The target, a BON domain protein from Planctomycetota (possibly just one domain of it): MAQIRANFVRGRKVRSHSSKHSPANPEPLSARVERIIRRFGFEGVHVSSDQSWHVTLTGIVDDVNDRALLVAIARTTPGVTVVRSEITVSKPN

The starting binder, a nanobody numbered sequentially along its chain: EVKLVESGGGLVQPGGSLRLSCAASGFVSGILYWAWYRQTPGKQRDLVADILSGGDTEYGDSVKGRFTISRDNTKNTVYLQMNSLKPEDTAVYYCTAIQAVNPSGGKMSPSWGQGTQVTVSS

Predicted starting complex, target first:
């Protein structure tokens, strides 16, 4: 189901064609982490998982504090046991 | 490192209300993300509500319309107003927070509180 909330600071979500309803089918960990990351406005960051609780972050951010925030977001998600960061910081200092 | 302390839990009858607080102390530079989770024995912690520094909020499906998360930046505190409580809301409630700047450099870890018990029973 499309979850419509007040607009995030950046970017606007279009209406979803599939519903996220509540069958007892948990969302993949990578999708949960990515959704929070999008709510912070990081559009060029992607999240993948290689099993169900190891997540990998990829993409480009402006500075090291953004990279640290993304890792911390992943760590707040219950079920995530390993966070691998492959994020590139684009700004020199 | 930031220290989080929850308060406001207790025993309440169904239909009642409670307000949880979680205060951050120690070296606090600004909180980008607050969340409340809850846990019953034998289960993982489930998201109850979160709030980003820009004010965006999200709620777990079972608490939408009954619970409200809010923050007071001047007190470095997050609140959870819980109305229309049901026995199913019985759990230990934990707060977590992510600080804007980690003085230890590139390792930013979320902080968690100790938990506060909420029991809804007649």
């Amino acid at each position: 189901m499309a979850q419509i909330r007040a607009n995030f600071v950046r970017g606007r979500k279009v209406r979803s064609h599939s519903s996220k309803h509540s069958p007892a089918n948990p969302e993949p960990l990578s999708a949960r982490v990515e959704r929070i990351i999008r709510r912070f406005g990081f559009e060029g960051v992607h999240v993948s998982s290689d099993q169900s609780w190891h997540v990998t972050l990829t993409g480009i951010v402006d500075d090291v504090n953004d990279r640290a925030l993304l890792v911390a977001i992943a760590r707040t998600t219950p079920g995530v046991t390993v966070v691998r960061s492959e994020i590139t910081v684009s700004k020199p200092n | 490192e930031v220290k989080l302390v929850e308060s406001g839990g207790g025993l309440v009858q169904p239909g009642g209300s409670l307000r949880l607080s979680c205060a951050a102390s120690g070296f606090v530079s600004g909180i980008l993300y607050w969340a409340w989770y809850r846990q019953t024995p034998g289960k993982q912690r489930d998201l109850v509500a979160d709030i980003l520094s820009g004010g965006d909020t999200e709620y777990g499906d079972s608490v939408k319309g009954r619970f409200t998360i809010s923050r007071d930046n001047t007190k470095n505190t997050v609140y959870l107003q819980m109305n229309s409580l049901k026995p199913e809301d019985t759990a230990v409630y934990y707060c977590t927070a992510i600080q804007a700047v980690n003085p230890s450099g590139g390792k930013m870890s979320p902080s968690w509180g100790q938990g506060t018990q909420v029991t809804v029973s007649s």

The site is mostly helical. The target's Arg39 forms salt bridges with Asp50, Asp56 and Glu58 of the binder's CDR2 loop, while its Phe40, Ala68, Leu69, Ala72 and Ile73 offer a nonpolar surface to CDR1 and CDR3. All structures and outcomes here are computed predictions, and none is measured in a lab.

Problem: What does Asp56→Ser + Pro110→Ala do to the starting binder?

Solution: Computed binding goes up, and this mutant becomes the running best. Position 56 trades its salt bridge with target Arg39 for hydrogen bonds, including one through backbone. Pro110 lies against target Ala72, Arg75 and Thr76, whereas Ala110 only grazes Thr76. The binder shifts: its Tyr33 reaches target Ile36, its Gly106 and Met108 engage target Asn65, and its Tyr37 loses a hydrogen bond to the backbone of target Thr76. Neither swap can be credited alone.

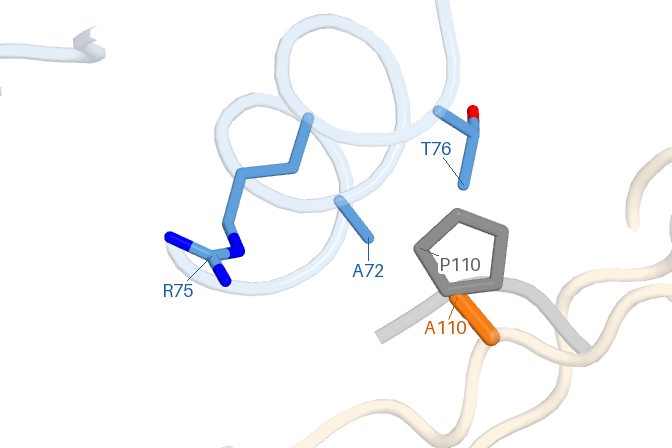
Pro110→Ala beside target Ala72, Arg75 and Thr76, with the old side chain gray, the new one orange and target residues blue. These views use one predicted model apiece and draw its polar contacts as dashes; the text follows the consensus of the predictions, so the two can differ.

Problem: How does the running best respond to Ser109→Pro in CDR3?

Solution: The predicted loss is large. Ser109 has no lasting contact with the target, yet the mutant cannot be placed reliably. Proline restricts the backbone and removes its amide hydrogen, which may distort the loop beside binder Met108.

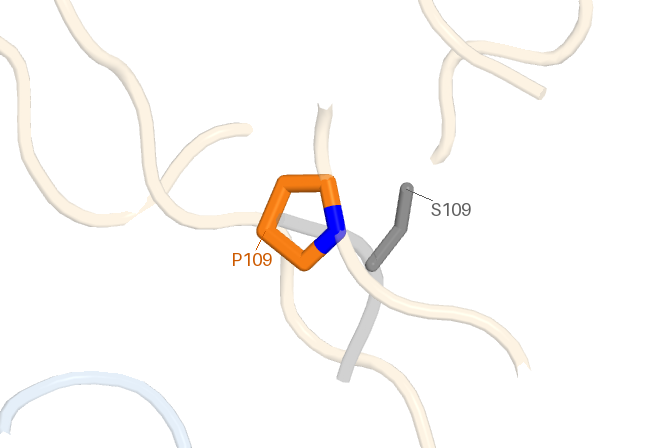
Ser109→Pro, with no target residue near enough to draw.

Problem: What follows from Lys107→Pro in the same loop?

Solution: Computed binding goes down. Lysine brushes target Asn65 and Ala68; proline keeps no regular contact, and the binder shifts. With so little contact at stake, altered loop geometry is a plausible cause.

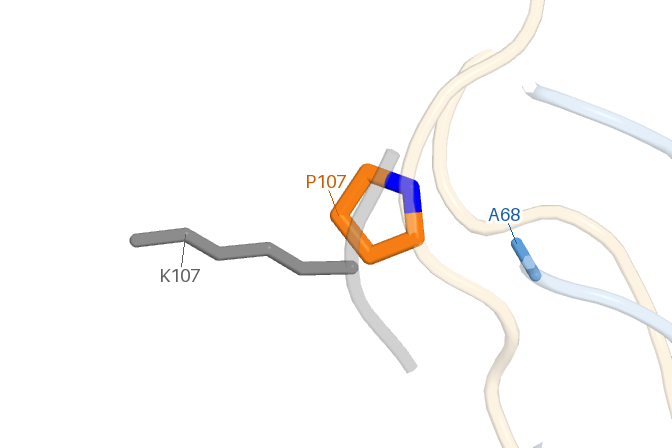
Lys107→Pro near target Ala68.

Problem: Does Leu32→Ile in CDR1 make a difference?

Solution: It is predicted to destabilize the complex. Leucine rests on target Leu69, while isoleucine finds no stable partner and the binder sits differently. The two are equal in size, so isoleucine's branch next to the backbone may be the difficulty.

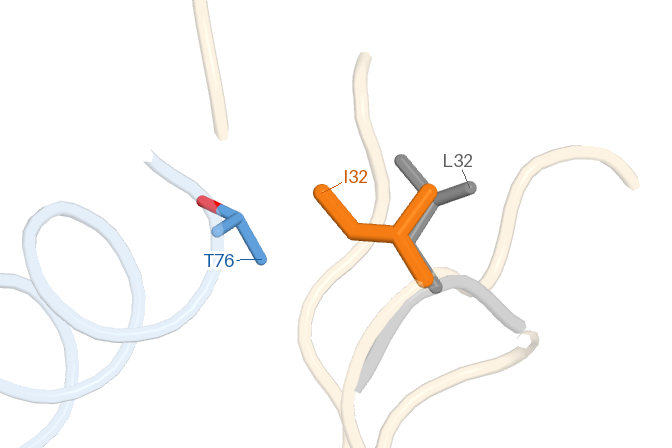
Leu32→Ile near target Thr76, with the old binder laid onto the new pose.

Problem: What is the effect of Tyr33→Val, also in CDR1?

Solution: This is a predicted loss. Tyrosine covers target Ile36 and Phe40, but valine meets Ala72 in a different binding arrangement. A short side chain probably cannot replace the ring's broad packing surface.

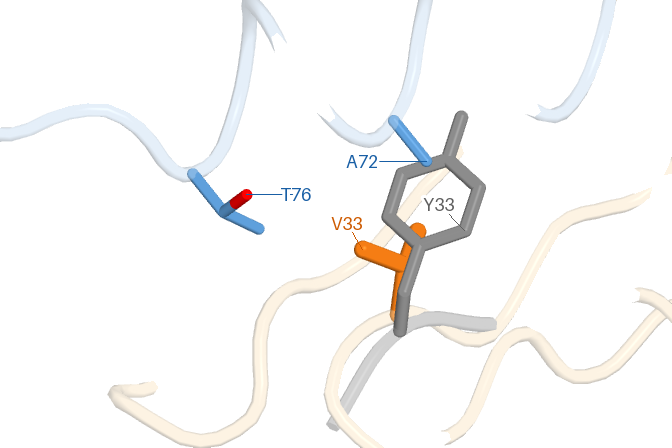
Tyr33→Val near target Ala72 and Thr76, with the old binder laid onto the new pose.

Problem: How does Met108→Leu in CDR3 fare?

Solution: Computed binding falls sharply. Methionine lies along target Asn65, Ala68, Leu69 and Ala72, and with leucine no dependable arrangement emerges. Both are hydrophobic, suggesting that this stretch of helix needs methionine's slender, flexible shape.

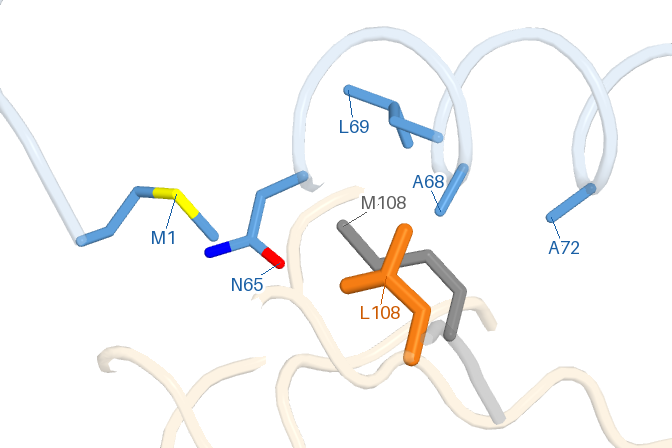
Met108→Leu laid onto the earlier pose, near target Asn65, Ala68, Leu69 and Ala72.

Problem: What happens with Asp50→Tyr in CDR2?

Solution: A large predicted loss results. Aspartate forms a salt bridge with target Arg39, and the mutant's placement is uncertain. Replacing a compact negative group with a bulky neutral ring likely removes an anchor.

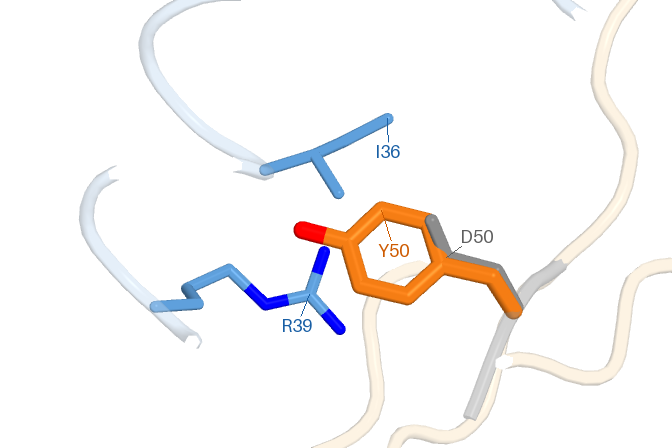
Asp50→Tyr laid onto the earlier pose, near target Ile36 and Arg39.

Problem: What comes of Leu32→Ile + Gly105→Ser, in CDR1 and CDR3?

Solution: The pair is predicted to destabilize the complex greatly. In the running best, Leu32 meets target Leu69 and Gly105 skims target Asn65; the mutant has no trustworthy placement. Leu32→Ile alone costs less, so serine seems to add harm, perhaps by limiting how the loop bends.

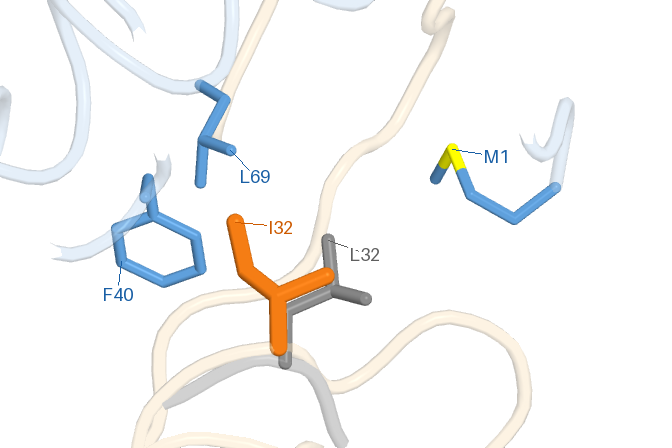
Leu32→Ile laid onto the earlier pose, near target Met1, Phe40 and Leu69.

Problem: Where does Gly106→Val in CDR3 take the design?

Solution: Computed binding goes far down. Glycine makes a backbone hydrogen bond with target Asn65, and the valine mutant settles into no convincing position. Valine may crowd the helix or disfavor the backbone angles that this bond needs.

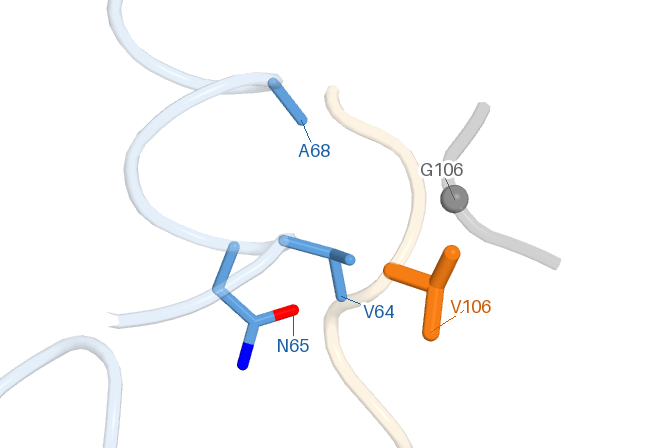
Gly106→Val beside target Val64, Asn65 and Ala68.

Problem: How does Tyr33→Phe + Lys107→Pro compare with the running best?

Solution: It gives a predicted loss. Tyr33 sits against target Ile36 and Phe40, and Lys107 lightly touches target Asn65 and Ala68, but the mutant's contacts are too uncertain to read. Since Lys107→Pro is unfavorable alone, this does not show whether the tyrosine hydroxyl matters.

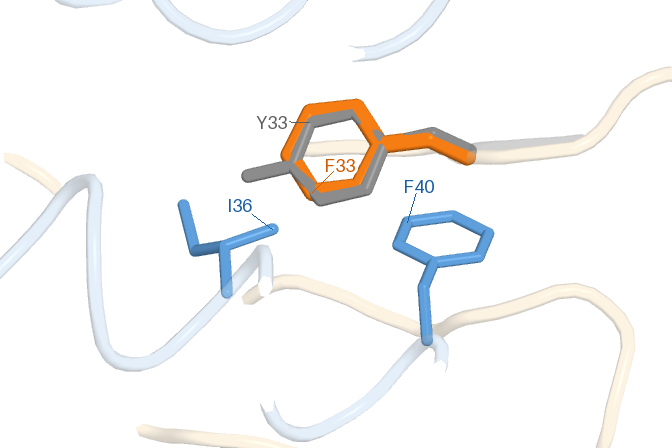
Tyr33→Phe laid onto the earlier pose, near target Ile36 and Phe40.

Problem: What does Tyr33→Lys do?

Solution: Computed binding drops steeply. The ring that meets target Ile36 and Phe40 is gone, and no reliable complex emerges. A flexible, charged side chain probably suits this nonpolar patch even less than valine does.

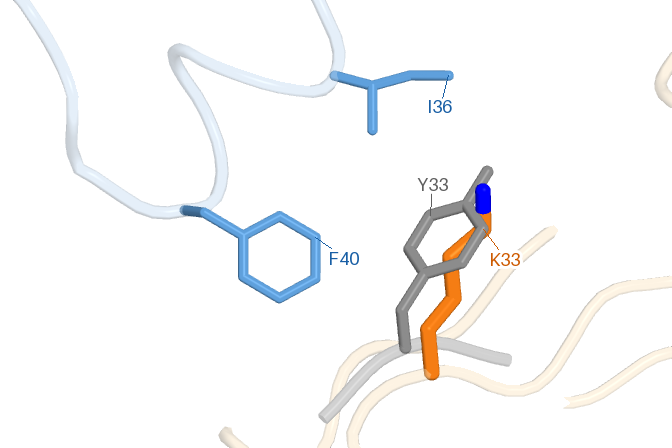
Tyr33→Lys beside target Ile36 and Phe40.

Problem: How does the complex take Ile98→Gln in CDR3?

Solution: The swap is predicted to destabilize it. Isoleucine nestles against target Ala72, Ile73 and Thr76, whereas glutamine leaves the binder's position in doubt. Burying an amide on this largely nonpolar surface likely costs hydrogen bonds to water without replacing them.

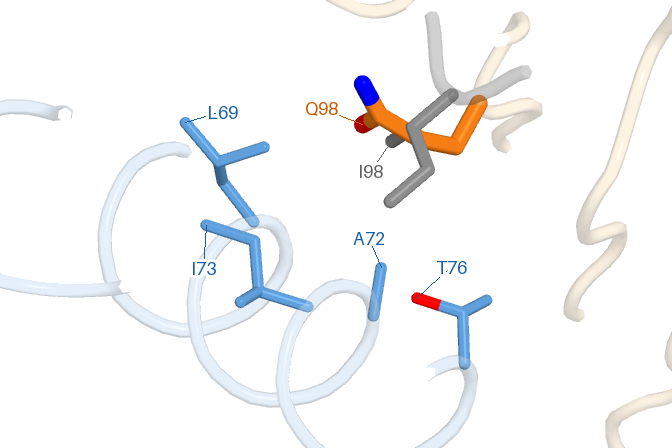
Ile98→Gln beside target Leu69, Ala72, Ile73 and Thr76.

Problem: What is the effect of Gly30→Arg in CDR1?

Solution: It brings a predicted gain and is carried into the running best. Neither glycine nor arginine holds a consistent contact with the target, so the contacts do not explain the result.

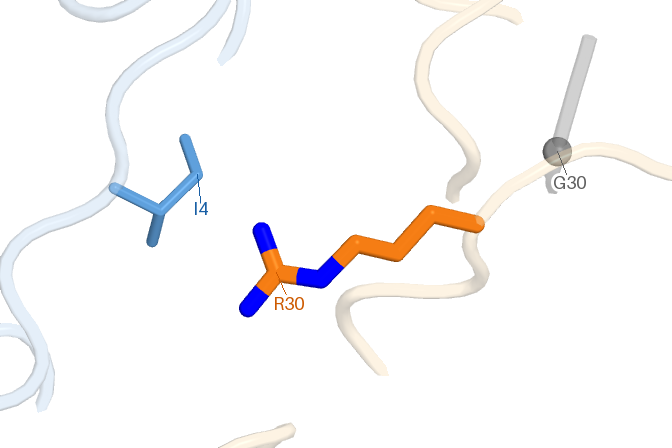
Gly30→Arg near target Ile4.

Problem: With Arg30 in place, how does Leu32→Tyr fare?

Solution: Computed binding goes up, making this mutant the running best. Tyrosine leans on target Leu69 just as leucine does. Its ring may cover that nonpolar surface more fully, and like leucine it lacks isoleucine's branch next to the backbone.

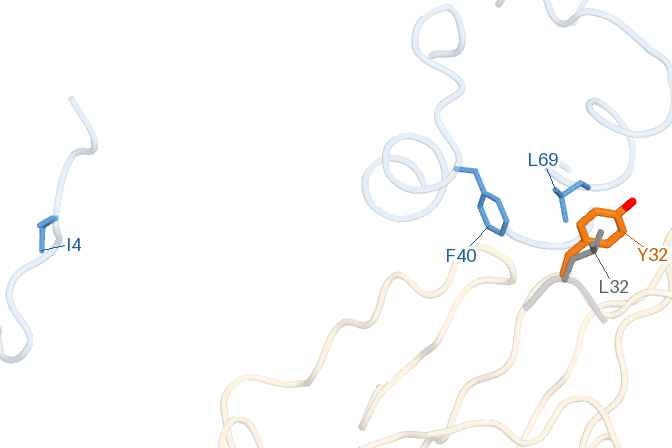
Leu32→Tyr beside target Ile4, Phe40 and Leu69.

Problem: What does Asp50→Tyr do in this updated binder?

Solution: Again the predicted loss is large. Tyrosine presses against target Ile36 and Arg39 but gives up the salt bridge. Binder Ser56 also loses its hydrogen bonds to Arg39, and binder Tyr33 leaves target Phe40. A new backbone hydrogen bond between binder Thr57 and Arg39, and packing of binder Ile98 on target Thr76, apparently cannot compensate.

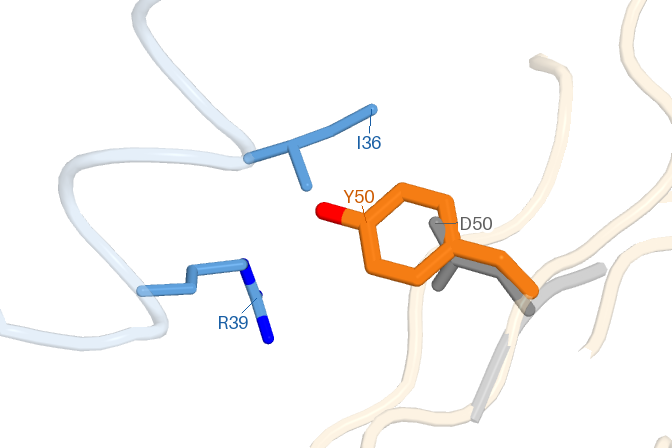
Asp50→Tyr beside target Ile36 and Arg39.

Problem: What follows from Met108→Lys?

Solution: It is predicted to destabilize the complex severely. Lysine still meets target Ala68 and Leu69 and hydrogen-bonds to the backbone of Asn65, but methionine's packing on Asn65 and Ala72 is lost. An unbranched chain seems insufficient when it brings a charge to this mostly nonpolar surface.

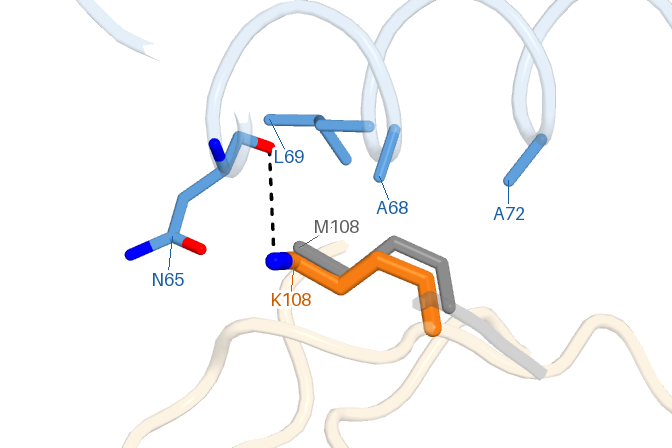
Met108→Lys beside target Asn65, Ala68, Leu69 and Ala72.

Problem: How does Met108→Ile compare with the running best?

Solution: Computed binding goes down. Isoleucine keeps target Ala68 but lets go of Asn65, Leu69 and Ala72. The binder shifts, and its Gly106 loses the backbone hydrogen bond to Asn65. As with leucine, a shorter, branched chain appears unable to follow the helix surface.

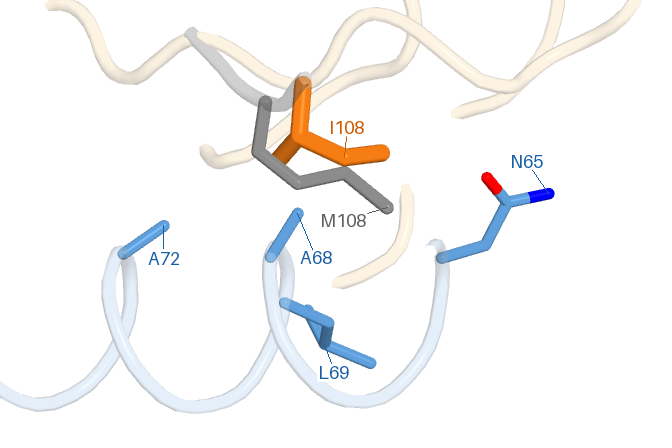
Met108→Ile beside target Asn65, Ala68, Leu69 and Ala72.

Problem: What comes of Ile98→Phe + Lys107→Ile?

Solution: The outcome is a large predicted loss. In the running best, Ile98 fits against target Ala72 and Ile73, and Lys107 grazes target Asn65 and Ala68; the mutant cannot be positioned with confidence. Phenylalanine may be too bulky, but neither swap is tested alone.

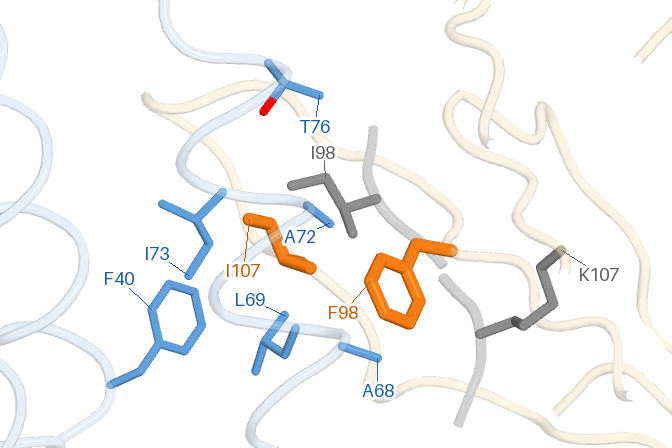
Ile98→Phe + Lys107→Ile near target Phe40, Ala68, Leu69, Ala72, Ile73 and Thr76.

The best design overall carries Gly30→Arg + Leu32→Tyr + Asp56→Ser + Pro110→Ala. It shows a large predicted gain over the start, with an interface modelled at moderate confidence.

Its sequence: EVKLVESGGGLVQPGGSLRLSCAASGFVSRIYYWAWYRQTPGKQRDLVADILSGGSTEYGDSVKGRFTISRDNTKNTVYLQMNSLKPEDTAVYYCTAIQAVNPSGGKMSASWGQGTQVTVSS

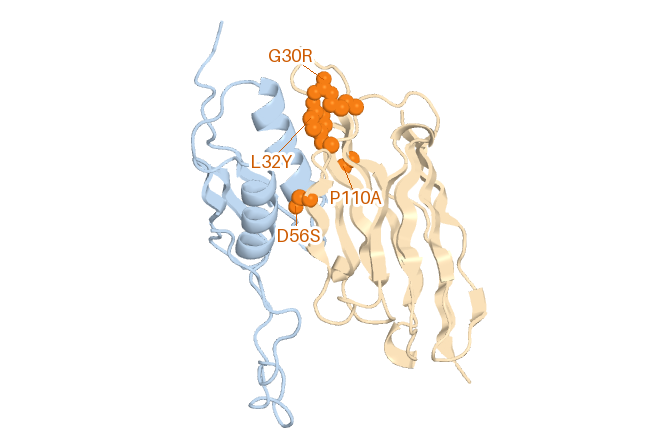
The whole final complex, with the target pale blue, the binder pale orange and side chains that differ from the start as orange spheres.

Around target Arg39, the predictions favor acidic and small polar binder residues: Asp50 for its salt bridge, Ser56 for hydrogen bonds, and Glu58, which also pairs with target Arg35. On the nonpolar face they favor closely fitted side chains, with binder Tyr32 on target Leu69, Tyr33 on Ile36 and Phe40, Ile98 on Ala72 and Ile73, and a flexible, uncharged Met108 along the helix from Asn65 to Ala72. They also favor glycine at binder position 106, next to target Asn65, and arginine at 30 for no evident reason.

Binder Ser56 and Ala110 are supported only as a pair. Its Leu52, Glu58 and Thr96, and framework Tyr37, Arg45 and Trp112, contribute contacts but are never varied. The predictions argue against tyrosine at 50, proline at 107 or 109, valine at 33 or 106, isoleucine at 32, branched chains at 108, glutamine at 98, and a positive charge at 33 or 108.